# Antibody variants against a Chloroflexota DUF433 protein

The starting design is an antibody Fv directed at a DUF433 domain-containing protein from a Chloroflexota bacterium. Residues are numbered sequentially along each chain, without an antibody numbering scheme.

Starting design: VH: QVQLKESGPGLVAPSQSLSITCTVSGFSLTSGRINWVRQPPGKGLEWLGMISSSGSTSYNSALKSRLSISKDNSKSQVFLKMNSLHTDDTARYYCARMRFSDPDYWGQGTTLTVSS VL: DIQMTQSPASLSASVGETVTITCRASGNINNRLAWYQQKQGKSPQLLVYYASLLADGVPSRFSGSGSGTQYSLKINSLQPEDFGSYYCQHYYNYPLTFGGGTKLEIK

Target: MPSGNQRPEFLTEHPHIIRLQGVHGGRPIVRGTGVSVQTIVALFKQNVSPEQIVEDYDGDLTFAQVYDALSYYYDHPGEIDQYLEENRAALEQGWQPPVSS

The two are predicted to dock like this:
């Protein structure tokens, strides 16, 4: 069996937002989806409404999850803004995209 | 871990029908759409169609009369059927979980050759 | 249906150069535009979504821009790993369509 495949979930004060070791470098994600909080925030900052985000994800995200990600952002704006800036500063290595077939 | 894998017949004669199966794992087909894309040898990508989480479909307008996409949520399988095959349908066929944001997931593709 | 016209179809450039690839949509797609990179023998990989947002792990030498019907992908200071094919795709409404592709080759 691959090394247990158990990635400890690190809970946050937001019920839908967790961290998983090795997933997005341990950055906050929506539990069960692999979608990072910073992705939802990036779309929101481009004036994509929560309704449109839910529609675009076609059942992969709920309103509760999207609003919880935005709520996490407003509790931790420095953290999330730093992650967004790190992506723009071209962290060419250090992270791998999620594995796909 | 999300994975998609296409399987199909490899070689089919003209005028016959094609069925390719996309087997998914790591997510439920009730929680995301699946798209089909093909790529003829040495050519570009062509979107074929999609099936939504609820089962609604949409198709490439030029191919719509020959295409059908369906799924079996309990088997985690999505099916592409194409009738009246032509040699121009020779291509690599992909299924993909396109979220139009990070992350996207694509299968490795399966090659179909249409030849007598 | 919205059609995507991508140019150029092929492009030769040297390592270190800056290149720009363009896509024109036949109607307004409201920034619902993705850029994909495809290396020989591999599945496509998302580079840019929503016209200008970089997918995780994509180097900042890539940048997407545009609005309405006109969109561009710029690659600053080309690296050897950037050679391959690039495709735009709109996702504003169904049916989705890809641009014709740009093959980026080392000079």
């Amino acid at each position: 069996m691959p090394s247990g495949n158990q990635r400890p979930e690190f809970l946050t004060e937001h019920p839908h937002i967790i961290r998983l070791q090795g997933v997005h470098g341990g950055r906050p994600i929506v539990r069960g989806t692999g979608v990072s909080v910073q992705t939802i925030v990036a779309l929101f900052k481009q004036n994509v409404s929560p309704e449109q985000i839910v529609e675009d994800y076609d059942g992969d995200l709920t309103f509760a999850q999207v609003y919880d990600a935005l709520s996490y952002y407003y509790d931790h704006p420095g953290e999330i803004d730093q992650y967004l800036e790190e992506n723009r500063a071209a962290l060419e290595q250090g992270w791998q995209p999620p594995v796909s077939s | 871990q999300v994975q998609l894998k296409e399987s199909g017949p490899g070689l089919v004669a003209p005028s016959q029908s094609l069925s390719i199966t996309c087997t998914v794992s790591g997510f439920s087909l009730t929680s995301g759409r699946i798209n089909w894309v093909r790529q003829p040898p040495g050519k570009g990508l062509e979107w074929l169609g999609m099936i939504s989480s609820s089962g609604s479909t949409s198709y490439n307008s030029a191919l719509k009369s020959r295409l059908s996409i369906s799924k079996d949520n309990s088997k985690s399988q999505v099916f592409l059927k194409m009738n009246s095959l032509h040699t121009d349908d020779t291509a690599r066929y992909y299924c993909a979980r396109m979220r139009f944001s990070d992350p996207d997931y694509w299968g490795q593709g399966t090659t179909l050759t249409v030849s007598s | 249906d919205i059609q995507m016209t991508q140019s150029p179809a092929s492009l030769s450039a040297s390592v270190g150069e800056t290149v720009t690839i363009t896509c024109r949509a036949s109607g307004n797609i409201n920034n619902r535009l993705a850029w994909y990179q495809q290396k020989q023998g591999k599945s496509p990989q998302l580079l840019v979504y929503y016209a200008s947002l970089l997918a995780d792990g994509v180097p900042s030498r890539f940048s997407g821009s545009g609005s309405g019907t006109q969109y561009s992908l710029k690659i600053n200071s080309l690296q050897p790993e950037d050679f391959g094919s690039y495709y735009c795709q709109h996702y504003y409404n169904y049916p989705l369509t890809f641009g014709g592709g740009t093959k980026l080759e080392i000079k």

VH faces an acidic stretch of the target. VH G32, R33 and S53 converge on target D58, VH R97 and R99 form salt bridges with target D60, and VH S101 hydrogen-bonds to target Y57. VL Y49, Y50 and L53 cover a largely helical patch comprising target T39, A42, L43, Q46 and V48, while VL D56 hydrogen-bonds to target H24.

All structures and binding effects here are model predictions, not experimental findings. Each variant is built on and compared with the current lead, initially the starting design.

## 1. VH S53N and VL Y49T

VH S53, in CDR-H2, hydrogen-bonds to target D58, and the framework residue VL Y49 rests against target T39 and L43. The predicted effect is strongly negative, and no reliable binding mode emerges. Removing the ring or disturbing the serine's bonds could each be responsible.

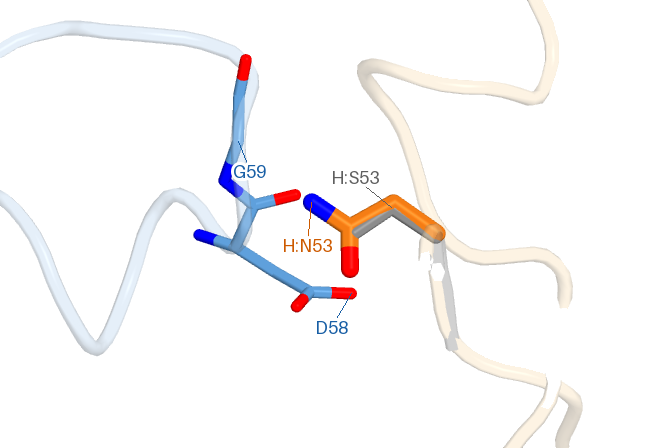
VH S53N (old side chain gray, new orange) is overlaid on the earlier pose beside target D58 and G59 (blue). Throughout, dashed lines are the polar contacts of just the one model drawn; the description keeps to bonds found in a majority of the models.

## 2. VH R99K

VH R99, in CDR-H3, bonds to the backbone of target T33, lies against Y57 and pairs with D60. The variant is inferior by the score. Lysine keeps the T33 bond and touches Y57 and D60, but the salt bridge is gone. The Fv moves, gaining a salt bridge from VL R32 to target D56 while VH G32 and S53 lose bonds to target D58. Keeping the charge apparently does not preserve the surrounding network.

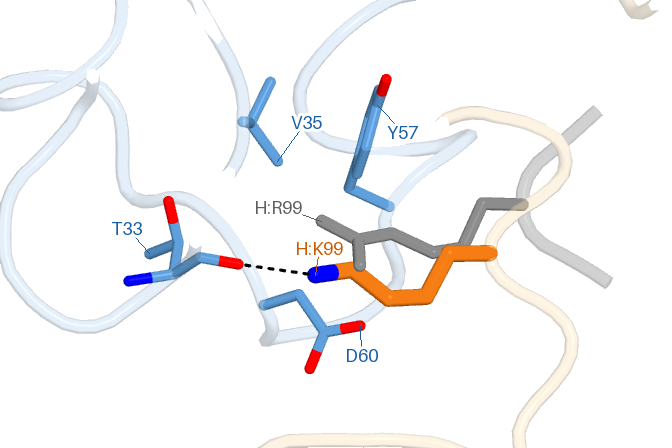
VH R99K is shown with target T33, V35, Y57 and D60.

## 3. VH G32D

VH G32, in CDR-H1, makes a backbone-to-backbone hydrogen bond with target D58. Aspartate has a large negative predicted effect, leaving the placement of the Fv uncertain. It probably adds unwelcome bulk and negative charge near target D58 and D60.

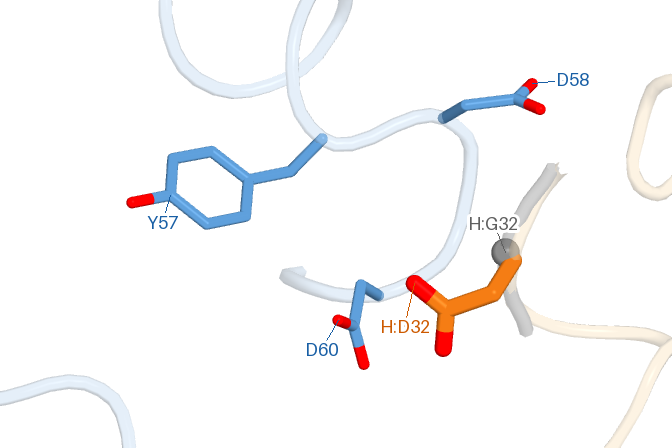
VH G32D is overlaid on the earlier pose near target Y57, D58 and D60.

## 4. VH S28F/R99Q

VH S28 has no consistent target contact, whereas VH R99 engages target T33, Y57 and D60. This pair is superior by the score and becomes the current lead.

VH F28 meets target M1 and P2, and VH Q99 only grazes its surroundings. As the Fv resettles, VH R33 gains contact with target Y57 and both a backbone hydrogen bond and a salt bridge to D60, although some VH contacts with D58 disappear. The new nonpolar contact may help, as may R33 taking over at D60; neither mutation is isolated.

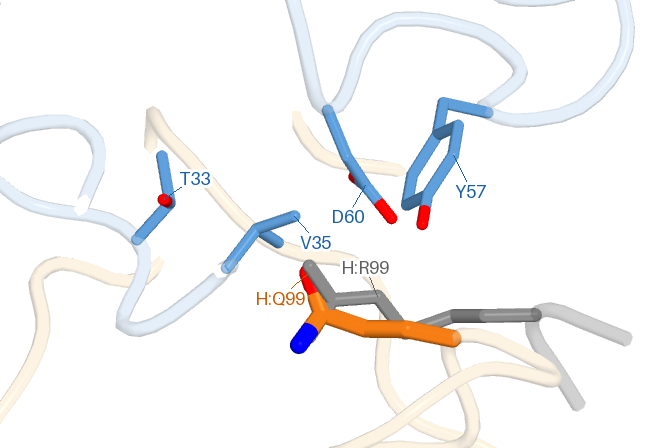
VH R99Q is shown with target T33, V35, Y57 and D60.

## 5. VH G32E and VL Y50D

VH G32 now brushes target D60, and VL Y50, in CDR-L2, covers target L43, Q46 and V48. The variant is far inferior by the score and yields no dependable complex. Both mutations look costly: one puts an acid beside an acid, and the other replaces a ring with a charge on a largely nonpolar patch.

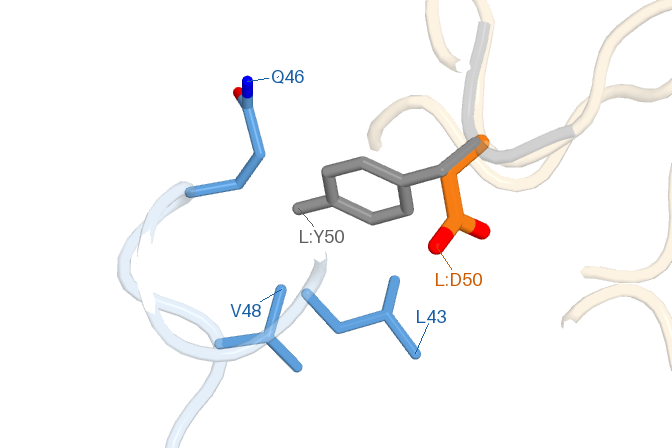
VL Y50D is overlaid on the earlier pose with target L43, Q46 and V48.

## 6. VH F28L/S53I/D102M

VH F28 touches target M1 and P2, VH S53 bonds to the backbone of target G59, and the backbone of VH D102 bonds to target T39. Together the mutations have a strongly negative predicted effect, and the model cannot place the Fv with confidence. Isoleucine lacks serine's hydroxyl, which may matter, but the cause is unresolved.

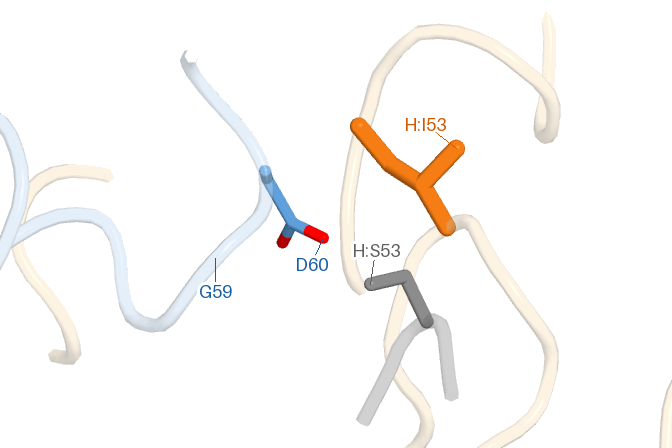
VH S53I is shown with target G59 and D60.

## 7. VH R97K/S101T

VH R97 touches target T33 and bonds to its backbone, while VH S101 bonds to target Y57. The predicted effect is negative. Both hydrogen bonds survive, and threonine adds packing with target T39 and Y57. However, lysine no longer packs against T33, and VH R33 loses its contact with Y57. These losses may outweigh the gain.

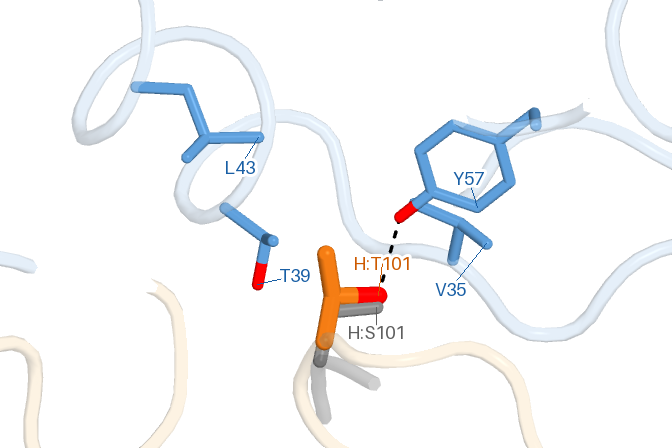
VH S101T is shown with target V35, T39, L43 and Y57.

## 8. VH S53Y/S101I

The two serines hydrogen-bond to the target, VH S53 to the G59 backbone and VH S101 to Y57. By the score, the result is far inferior. Tyrosine touches target D58 and G59 and bonds to D58, while isoleucine meets V35 and Y57 without the serine's bond. The Fv is displaced, breaking the bonds from VH R97 to target T33 and VH D102 to target T39. The added bulk probably disturbs a close polar fit.

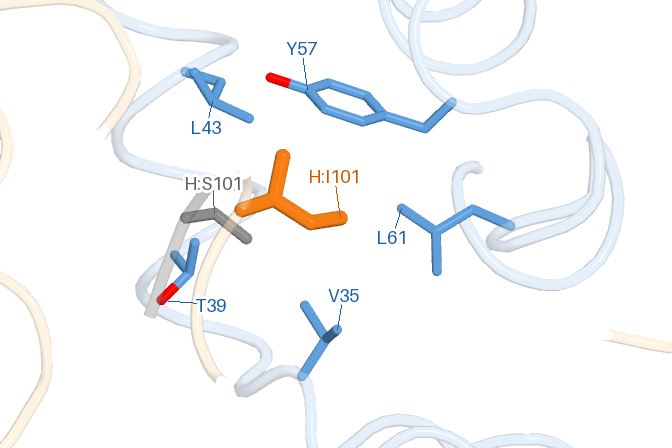
VH S101I is shown with target V35, T39, L43, Y57 and L61.

## 9. VH Q99N and VL Y49R/L54R

VH Q99 lightly touches target T33, V35, Y57 and D60. VL Y49 lies against target T39 and L43, and VL L54 against target L91. The predicted effect is large and negative, with no trustworthy pose. Two charges replacing side chains that pack against the target are a plausible cause, though the shorter amide could contribute.

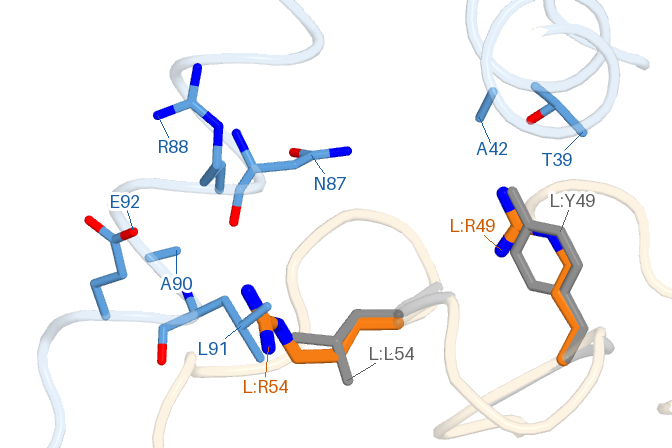
VL Y49R/L54R is overlaid on the earlier pose with target T39, A42, N87, R88, A90, L91 and E92.

## 10. VH F28G/M98L

VH F28 contacts target M1 and P2, while VH M98 makes no lasting target contact. The predicted effect is positive, and this variant becomes the current lead.

Neither new residue engages the target consistently. In the adjusted pose, VH R33 bonds to the backbone of target Y57 and VL D56 packs against target H24, while VH D102 loses its bond to target T39. The benefit may come indirectly through loop shape, and the contact with the target's N-terminus appears dispensable.

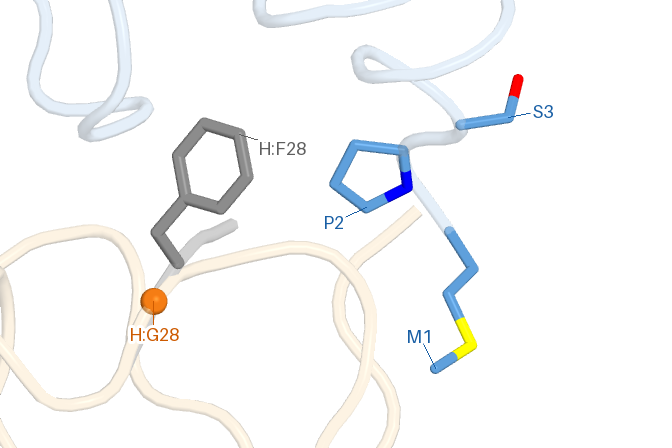
VH F28G is shown with target M1, P2 and S3.

## 11. VH S31R/G32D/Y105K

VH S31 and G32 both graze target D60, and VH Y105 has no regular contact. The variant is far inferior by the score. VH R31 and D32 touch the target only lightly, and K105 stays unengaged. The Fv moves so that VL G57 and P59 reach target W95, but VH R33 loses contacts with target D56 and Y57, and VH R97 loses its T33 bond. This again suggests that an acid is unsuitable at VH 32, even beside a new arginine.

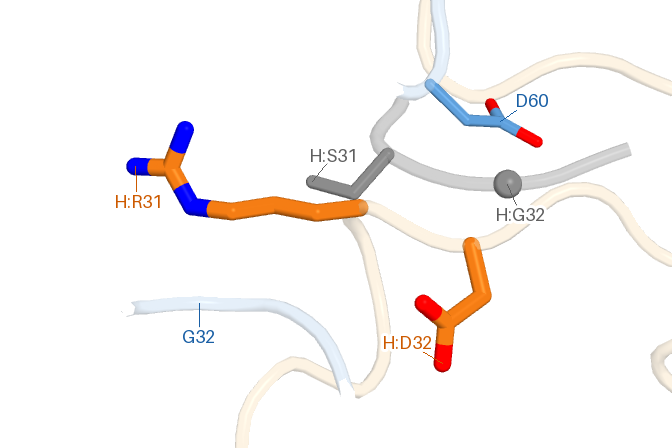
VH S31R/G32D is shown with target G32 and D60.

## 12. VL Y49S

VL Y49 sits against target T39 and L43. Serine alone has a strongly negative predicted effect, and no convincing docking remains. A small hydroxyl side chain presumably cannot fill the ring's space. Losing this tyrosine could also account for variants 1 and 9.

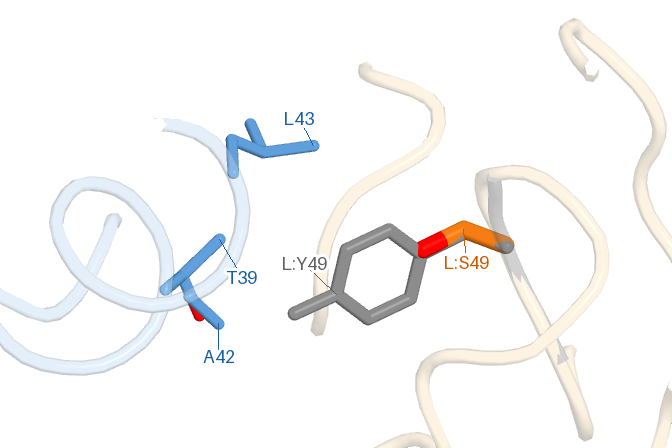
VL Y49S is overlaid on the earlier pose with target T39, A42 and L43.

## 13. VH S101I and VL D56Y

VH S101 bonds to target Y57, while VL D56 bonds to target H24 and touches H24 and R88. The combination is inferior by the score. Isoleucine contacts target V35, T39, L43 and Y57, and tyrosine contacts H24, R27 and L91. Both original hydrogen bonds vanish, as do the links from VH R33 to target D56 and D58. Wider packing seemingly fails to repay the polar losses.

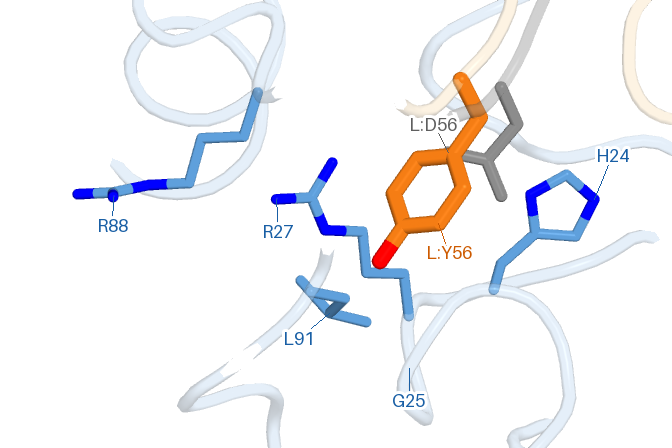
VL D56Y is shown with target H24, G25, R27, R88 and L91.

## 14. VL L54Y

VL L54, in CDR-L2, now hydrogen-bonds through its backbone to target R88. Tyrosine is superior by the score and is carried into the current lead.

It lies against R88, a favorable kind of neighbor for an aromatic ring, and this probably contributes to the gain. VL Y49 acquires a hydrogen bond to target T39, and the VH D102 backbone acquires one to target H24. Some VL packing with target L43, Q46 and Q52 is lost.

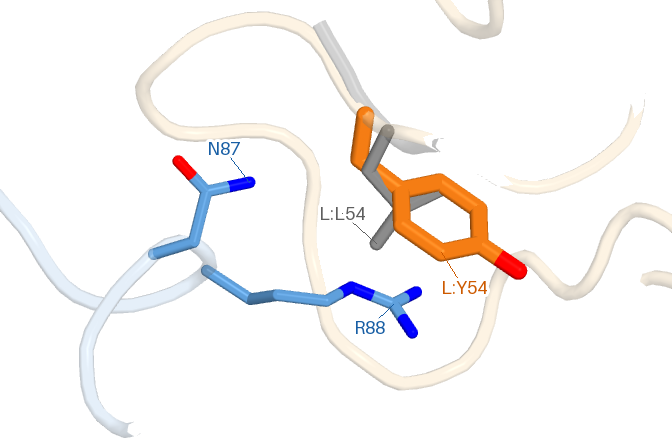
VL L54Y is shown with target N87 and R88.

## 15. VH G26I/G28F/D102E

Neither glycine has a stable target contact, while VH D102 touches target H24 and bonds to it through the backbone. The predicted effect is positive, making this the current lead.

VH F28 now lies against target L20, V23 and G34 rather than the N-terminus. Its neighbors join in: VH F27 meets target R7, VH L29 meets target T33, and VH T30 forms a backbone-to-backbone bond with target G32. VH I26 stays unengaged, and VH E102 touches H24 without the bond. The broader CDR-H1 footprint probably offsets the lost salt bridge between VH R33 and target D58, though no single mutation can be credited.

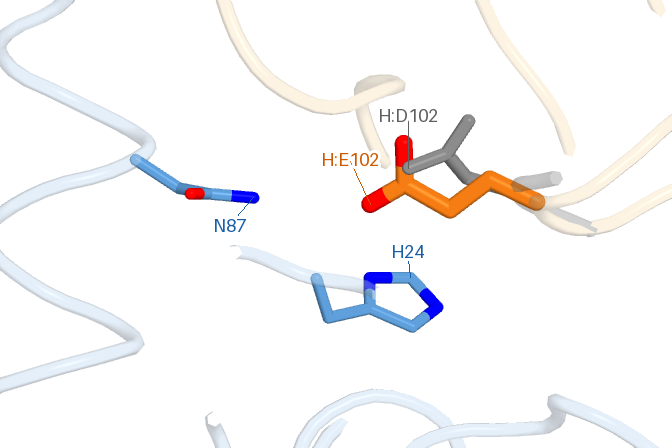
VH D102E is shown with target H24 and N87.

## 16. VH R33K and VL R32F

VH R33 spans target Y57, D58 and D60, and VL R32, in CDR-L1, forms a salt bridge with target D56. The score places this variant far below the current lead. Lysine retains the Y57 backbone bond and the D60 salt bridge, but loses the packing and the backbone bond to D60. Phenylalanine touches target D56 without pairing with its charge, and VL Y94 loses a bond to target D58. The acidic stretch likely benefits from arginine's charge and broad, flat end group.

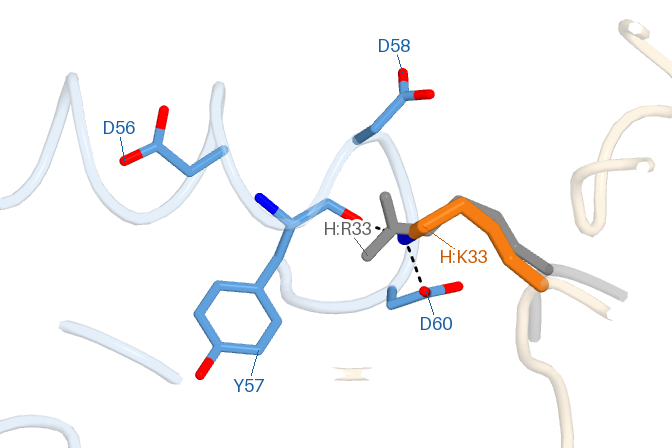
VH R33K is shown with target D56, Y57, D58 and D60.

## 17. VL Y49N

VL Y49 both touches and hydrogen-bonds to target T39. The predicted effect of asparagine is strongly negative. It makes no persistent target contact, and although VH F100 gains contacts, VH R33 loses packing with target Y57 and D60 and VH S101 loses its Y57 bond. The tyrosine therefore seems to help seat both chains.

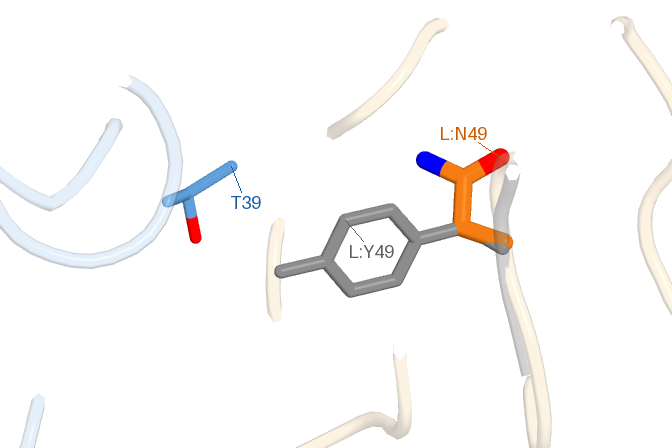
VL Y49N is shown with target T39.

## The overall lead and what the target wants

Variant 15 is the best overall, far superior to the start by the score and with a confidently predicted interface. It carries VH G26I/S28F/M98L/R99Q/D102E and VL L54Y.

Final design: VH: QVQLKESGPGLVAPSQSLSITCTVSIFFLTSGRINWVRQPPGKGLEWLGMISSSGSTSYNSALKSRLSISKDNSKSQVFLKMNSLHTDDTARYYCARLQFSEPDYWGQGTTLTVSS VL: DIQMTQSPASLSASVGETVTITCRASGNINNRLAWYQQKQGKSPQLLVYYASLYADGVPSRFSGSGSGTQYSLKINSLQPEDFGSYYCQHYYNYPLTFGGGTKLEIK

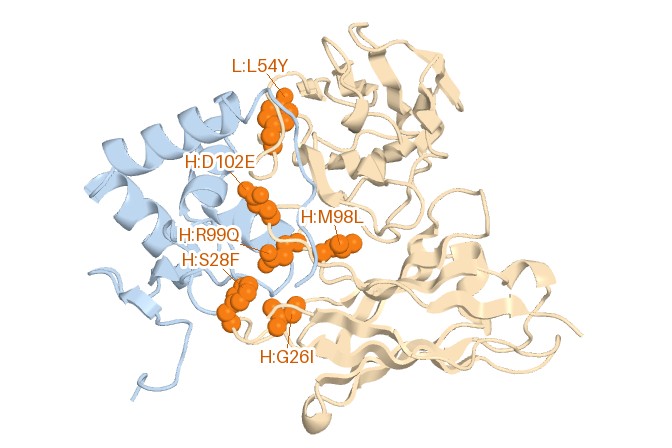
The final complex shows the target in pale blue, the binder in pale orange and side chains that differ from the start as orange spheres.

At the target's acidic stretch, the predictions favor arginine at VH 33 for D60 and at VL 32 for D56, although these were only replaced together. VL Y94 supplies a hydrogen bond to target D58. Glutamine serves at VH 99 when VH R33 pairs with D60. The favored designs keep serine at VH 101 for target Y57 and aspartate at VL 56 for target H24.

Around these polar contacts, the predictions favor aromatic side chains: VL Y49 at target T39, VL Y50 over L43, Q46 and V48, and VL Y54 against R88. VL L53 adds nonpolar cover at target A42 and L43. Phenylalanine at VH 28 appears useful where CDR-H1 can bring it to target L20 and V23.

The clearest changes to avoid are small polar replacements for VL Y49 and acids at VH 32. Every swap of an interface arginine for lysine also falls in an inferior variant, as does every enlargement of VH S53 or S101, though most of that evidence comes from combined mutations.